# Substitutions in an antibody Fv against Q0ATU2

The target is the protein with UniProt accession Q0ATU2, or a domain of it: MLDKKARIRTSREYRNVFEKGKRLSGRFLIIYYVENALDNNRFGFITNKKIGMAVIRNRIKRQLRAIVREYQGQVKNKHDIVLVARAGIGKSSFEGMEKDYIAIMKKAGLFARNANKID

The starting Fv is: VH: QVQLVQSGAEVKKPGASVKVSCKASGYTFTSWDINWVRQATGQGLEWMGWMNPDSGDTGYAQKFQGRVTMTRNTSISTAYMELSSLRSEDTAVYYCARDLGYDSGEFYFDYWGQGTTVTVSS VL: QSVLTQPPSVSAAPGQKVTISCSGSSSNIGSNYVSWYQQLPGTAPKLLIYDNNKRPSGIPDRFSGSKSGTSATLGITGLQTGDEADYYCGTWDSSLSAGYVFGGGTKLTVL

Predicted starting complex, target first:
């Protein structure tokens, strides 16, 4: 589970990332990211109704949180990062989402050293 | 069958710009990134950057920031690399290559264009 | 001064075996999978090995790859004169200037 201080919580915080941040698209995910003034990273997750019914959207959100938690120690600090699920994500596997996340985070330059999965 | 077919050789003077094209066929152009790699005569491969044809997103090697622009026209499945303020050191063969990183989380180039020779001479 | 270090050249007789090393750091080979490319004279590079040790369709099994720590190795057995080429390792580098990096290349001569 992500710590409370590692969450983007308010509409204003989300809007700041969308308006001021950079955007990169993968196959299943879009990330928006911006430097923050904190000592830590914060993560937000968006699944819209195009993804599917609430059960499906909640499953995807849980899977994305698990992926972010697994790699969060490798993310460069002081960033607000929003993951937006693309419409096709419902057809992906957990491994497919994970590979997509790794690829876009590497392309964004947001991983520090040792970007591989922590054992 | 996947193919990447590049535009023909270019001769340019220092200070000019060059725009190389790379036409893709045999796959869904917007599904994977195009990367650009160059090679000076008798030298190794040098990565220049990536471009996502779906979004138009790019990432450039630091060495080329401010001089390179990578674009595409999705209606004709064609990627472009433009390099400005050319110098003699930019004389090289320029390759486009397809990147499958989204499928694996790791980057490698499975198909390459034939190369475009750019000569910069006074 | 390539980020990844390869020997400039290697040679062996037809039928023999050769290995080509690629040495990097924790920010590249230590953190990312390695690919190998073959460049025959006058041609574009061709993918030979991906994900450290996997071969694309059409690459014979006498080409092999491995990775240990911050180093990778390309192995070629049953050398043929058609294997004379330049060989490049490549991987992602997650350092401050994140991007893809190649080795300096190794020229293989089949004597």

Binder residues carry the label VH or VL, and all others belong to the target. Numbering runs sequentially along each chain and follows no antibody scheme. Every structure and change in affinity described here is computed, not measured.

The site is rich in positive charge. It includes a target strand and loop spanning R23 to R27, the nearby R86, and a helix bearing A103, K106 and K107. The starting Fv meets it with salt bridges from acidic side chains: VH D33 and VH D99 to K107, VH E106 to K106, VH D57 to R23, VH D54 to R86, and VH D103 to R27. The aromatic rings of VH W50, VH Y102, VH F107 and VL W92 lie against the same surface, while CDR-L1 reaches the target loop around R113.

Each trial modifies the parent sequence, meaning the best design so far, and is compared with it.

## Trial 1: VH W32Y and VH S55T

With VH W32Y and VH S55T, predicted affinity increases slightly. In CDR-H1, the tryptophan rests against target R27, whereas the smaller tyrosine only grazes it. The backbone of neighbouring VH S31 gains a hydrogen bond to R27, perhaps because the arginine has room to settle differently. In CDR-H2, serine and threonine alike just brush R23 and S25. Neither substitution is tested alone, and both enter the parent sequence.

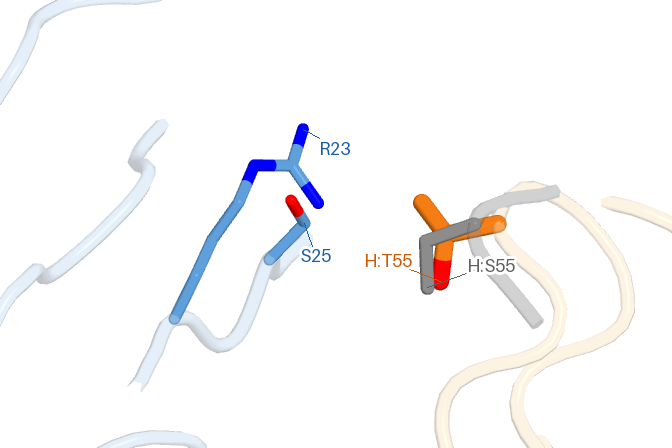
VH S55T beside target R23 and S25, with the old side chain in gray, the new one in orange and target residues in blue. In every panel, a dashed line is a polar contact in that particular model; the discussion ignores those that don't recur across predictions.

## Trial 2: VL S31K and VL N32G

Combining VL S31K and VL N32G in CDR-L1 decreases predicted affinity. The serine lies against target R113 and N114 and hydrogen-bonds to the N114 backbone. Lysine keeps the R113 contact but loses that bond and brings a positive charge close to the arginine. Glycine, meanwhile, gives up the asparagine's hydrogen bond to K106. Repulsion and lost bonds plausibly outweigh new contacts elsewhere with target K117. Neither substitution is kept.

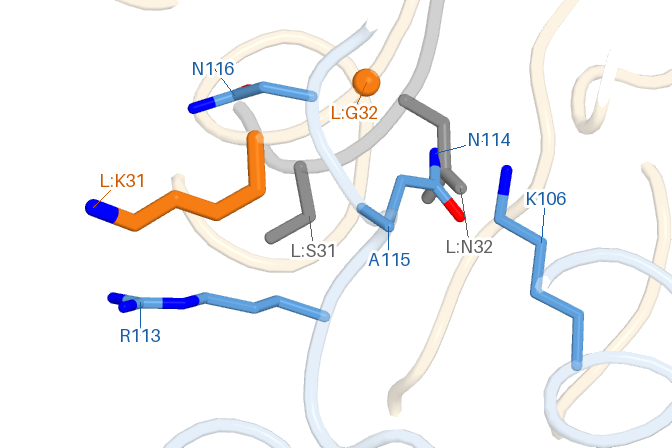
VL S31K and VL N32G with target K106 and R113 through N116.

## Trial 3: VH T55S and VH Y108W

VH T55S restores the original serine, VH Y108W enlarges a CDR-H3 ring, and predicted affinity increases. The contacts do not explain why. VH position 55 stays at the fringe, now skimming only target S25, and neither ring at VH position 108 touches the target consistently. Both substitutions are carried forward.

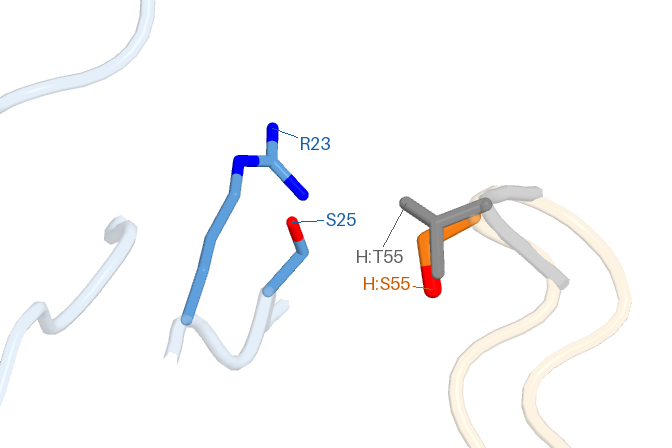
VH T55S near target R23 and S25.

## Trial 4: VH S55Y and VH W108Y

After VH S55Y and VH W108Y, predicted affinity decreases sharply. The Fv can no longer be placed reliably on the target, so there are no new contacts to interpret. Earlier designs accommodate tyrosine at VH position 108, which casts suspicion on VH S55Y. A bulky ring there may crowd the loop that presents VH D54 and VH D57 to their arginine partners. The parent sequence stands.

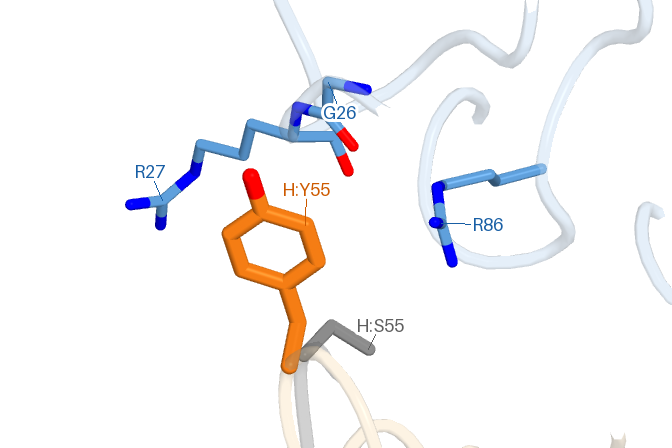
VH S55Y with target G26, R27 and R86, the old binder overlaid on the new pose.

## Trial 5: VH L100Q and VH W108Y

Pairing VH L100Q with VH W108Y leaves predicted affinity about the same. Neither CDR-H3 position has a lasting contact with the target before or after, which may be why a polar amide can replace a hydrophobic leucine at little cost. The pair is not adopted.

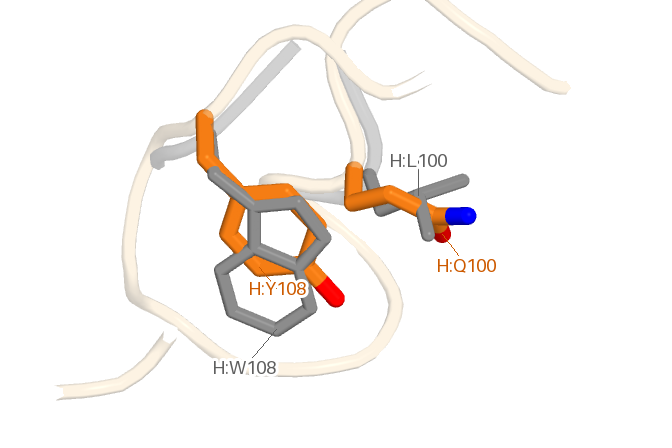
VH L100Q and VH W108Y, with no target residue near enough to draw.

## Trial 6: VH S31N and VH W108Y

VH S31N with VH W108Y makes little difference to predicted affinity. VH position 31 hydrogen-bonds to target R27 through its backbone, which asparagine supplies just as serine does. VH position 108 remains out of contact, and the parent sequence is retained.

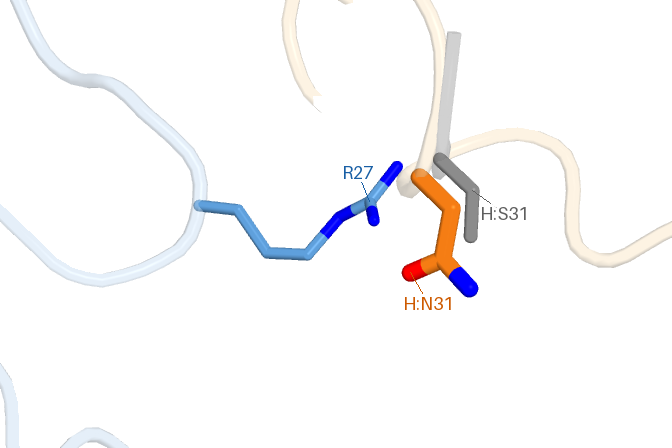
VH S31N next to target R27.

## Trial 7: VH G59S and VH W108Y

When VH G59S accompanies VH W108Y, predicted affinity holds roughly steady. Serine adds a small hydroxyl-bearing side chain to CDR-H2 but, like the glycine, finds no stable partner on the target. Nor does the tyrosine, and both substitutions are set aside.

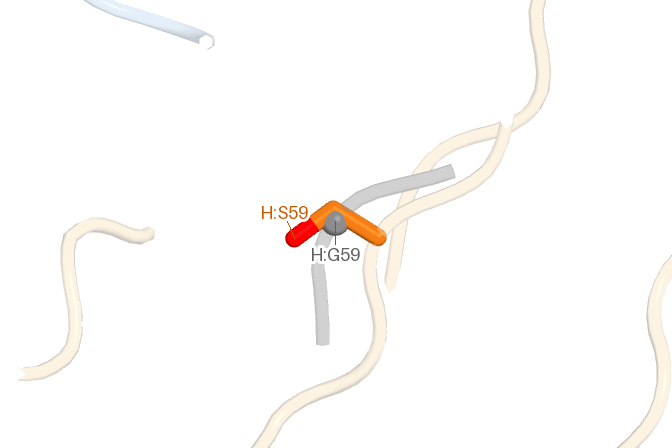
VH G59S, with no target residue close enough to show.

## Trial 8: VH W108Y and VL S95D

With VH W108Y and VL S95D, predicted affinity is essentially unchanged. The CDR-L3 serine brushes target K76, while the aspartate brushes A112 and R113 without forming a salt bridge. CDR-L1 gains hydrogen bonds to R113 and N114, to no evident net benefit, and the parent sequence stays.

VH W108Y has now been neutral alongside several different substitutions. This suggests that the tryptophan adds little and that VH T55S may matter more in trial 3, although no variant isolates it.

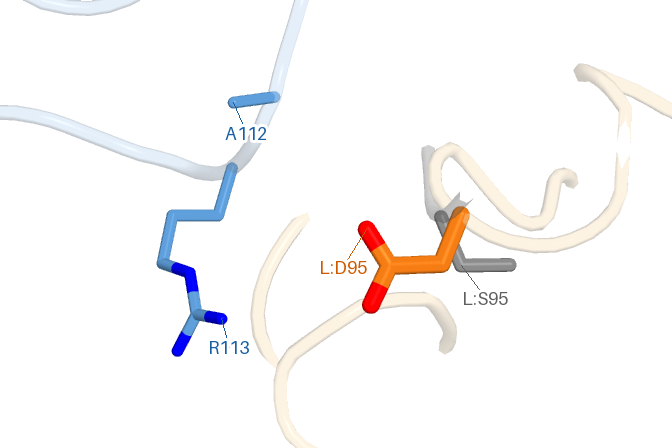
VL S95D beside target A112 and R113.

## Trial 9: VH L100V, VH W108Y, VL S31Y and VL Y33F

Together, VH L100V, VH W108Y, VL S31Y and VL Y33F increase predicted affinity. In the parent sequence, VL S31 only skims target N114 and K117. The tyrosine hydrogen-bonds to Q74 and lies against Q74, A112 and R113. An uncharged ring with a polar tip can cover this patch without the repulsion that lysine likely meets in trial 2.

The other substituted positions have no persistent target contact in either form. VL S31Y is therefore the likeliest contributor, but the gain belongs to the group, and all four join the parent sequence.

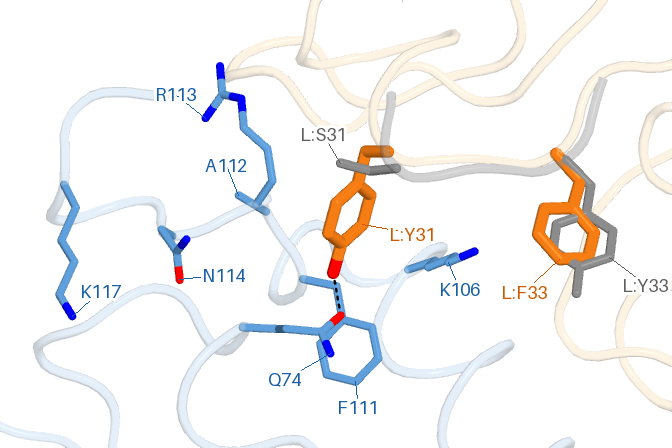
VL S31Y and VL Y33F among target residues including Q74, A112, R113 and N114.

## Trial 10: VH S31G, VH E106T and VL F33Y

VH S31G, VH E106T and VL F33Y leave predicted affinity about level. Glycine preserves the backbone hydrogen bond to target R27, and VL position 33 stays out of contact. Threonine gives up the glutamate's salt bridge to target K106. The backbone bond from VH G105 to that lysine also goes, as does the packing of VL Y31 against Q74.

The contacts do not reveal why these losses cost so little, though salt bridges can be worth little when water competes for the charges. The substitutions are not kept.

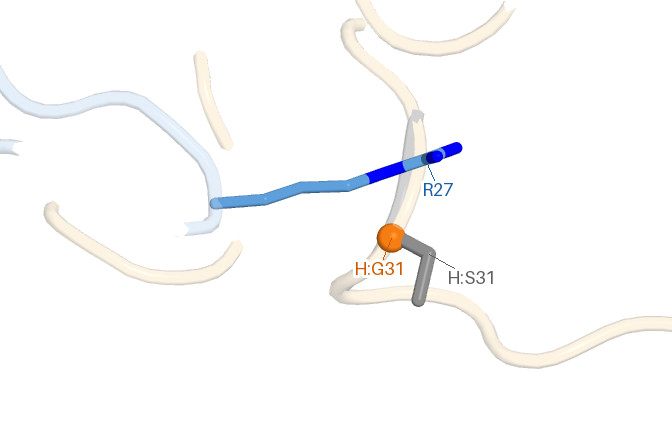
VH S31G beside target R27.

## Trial 11: VH V100S and VL N32D

With VH V100S and VL N32D, predicted affinity hardly moves. VH position 100 still does not engage the target. The aspartate turns a hydrogen bond with target K106 into a salt bridge. Elsewhere, contacts form with R27, A112 and I118, while VL Y31 no longer rests against Q74. The parent sequence is unchanged.

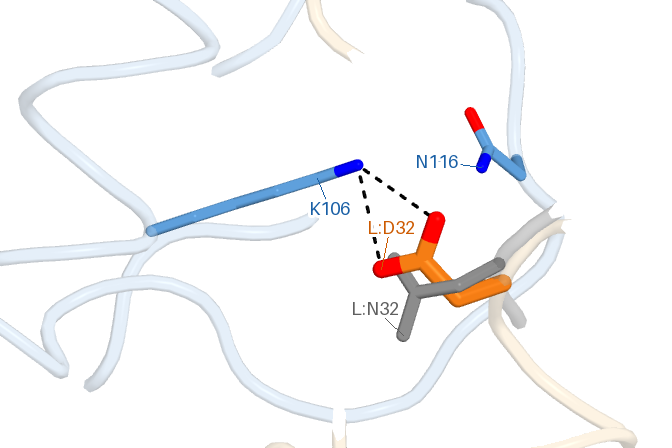
VL N32D with target K106 and N116.

## Trial 12: VL N32D

On its own, VL N32D yields much the same predicted affinity as the parent sequence. The salt bridge to target K106 forms again, and the binder's backbone gains hydrogen bonds to K99 and R113, but VH D57 loses its salt bridge to R23. These shifts may cancel, or K106, already paired with VH E106, may gain little from another acid. The substitution is not adopted, and comparison with trial 11 suggests that VH V100S is also close to neutral.

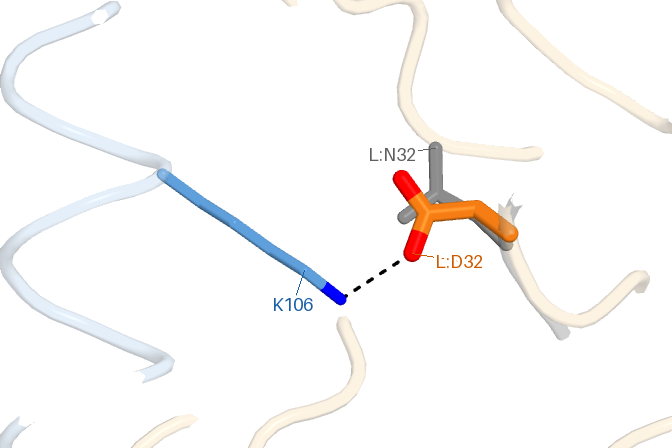
VL N32D next to target K106.

## Trial 13: VH W50E

The single substitution VH W50E causes a large decrease in predicted affinity. The CDR-H2 tryptophan sits against target L24 and K107, and with glutamate no reliable bound arrangement emerges. An acid near a lysine may look attractive, but K107 already pairs with VH D33 and VH D99. Glutamate probably crowds those negative charges while removing the broad nonpolar surface that covers the leucine and the lysine's hydrocarbon stem. The tryptophan stays.

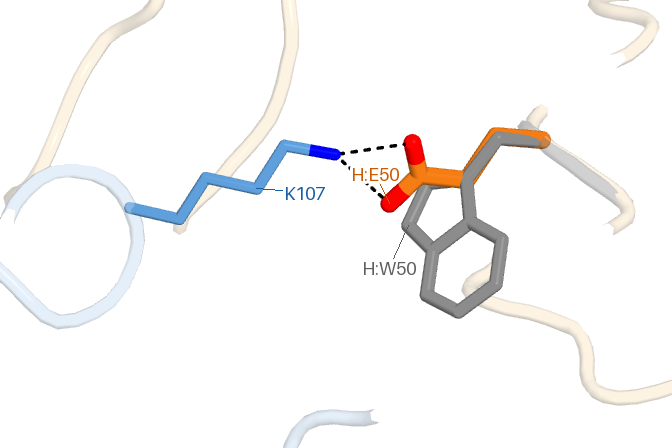
VH W50E with target K107, the old binder overlaid on the new pose.

## Trial 14: VH N52T and VL F33Y

VH N52T together with VL F33Y decreases predicted affinity. The CDR-H2 asparagine hydrogen-bonds to the backbone of target S25, whereas the shorter, branched threonine makes only glancing contact with S25 and K107. VH Y102 picks up hydrogen bonds to both, but VH D99 loses its salt bridge to K107. Because VL position 33 stays out of contact and VL F33Y is part of the neutral trial 10, VH N52T is the more probable cause. Neither is kept.

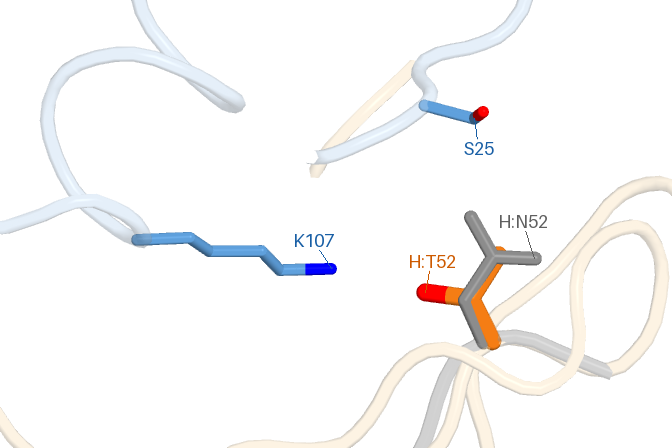
VH N52T near target S25 and K107.

## The final design and what the target favors

The best design comes from trial 9. It differs from the start by VH W32Y, VH L100V, VL S31Y and VL Y33F. Its predicted affinity is far higher, and its interface is modelled with confidence.

Its sequence is: VH: QVQLVQSGAEVKKPGASVKVSCKASGYTFTSYDINWVRQATGQGLEWMGWMNPDSGDTGYAQKFQGRVTMTRNTSISTAYMELSSLRSEDTAVYYCARDVGYDSGEFYFDYWGQGTTVTVSS VL: QSVLTQPPSVSAAPGQKVTISCSGSSSNIGYNFVSWYQQLPGTAPKLLIYDNNKRPSGIPDRFSGSKSGTSATLGITGLQTGDEADYYCGTWDSSLSAGYVFGGGTKLTVL

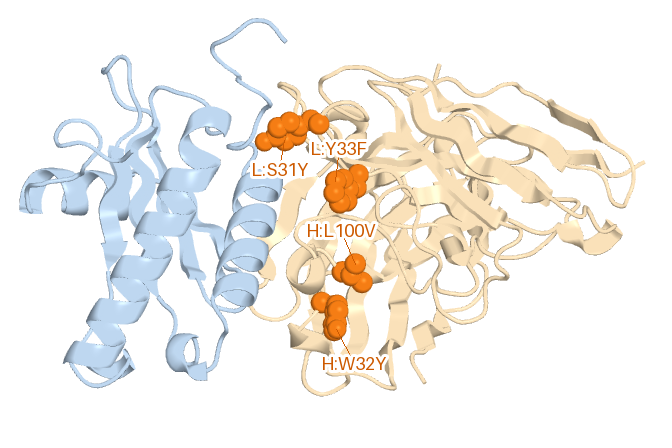
The final complex, with the target in pale blue, the binder in pale orange and side chains that differ from the start as orange spheres.

The predictions favor a binder that meets this basic surface with both acids and aromatic rings. Aspartates at VH positions 33, 54, 57, 99 and 103 pair with target K107, R86, R23 and R27. VH W50, VH F107 and VL W92 surround K107, and VH Y102 covers G26, R27 and A103. Of these residues, only VH W50 is tested directly, so the case for the rest is structural.

The predictions also favor asparagine at VH position 52 for the S25 backbone, a small residue at VH position 55, and tyrosine at VL position 31 against Q74, A112 and R113. VL position 32 accepts asparagine or aspartate as a partner for K106. VH positions 31, 100 and 108 appear tolerant of the residues tried.

They argue against exchanging VH W50 for an acid and, less directly, against a bulky ring at VH position 55, threonine at VH position 52, and lysine at VL position 31 combined with glycine at VL position 32. Although the site is positively charged, none of the designs with an added acid shows increased predicted affinity.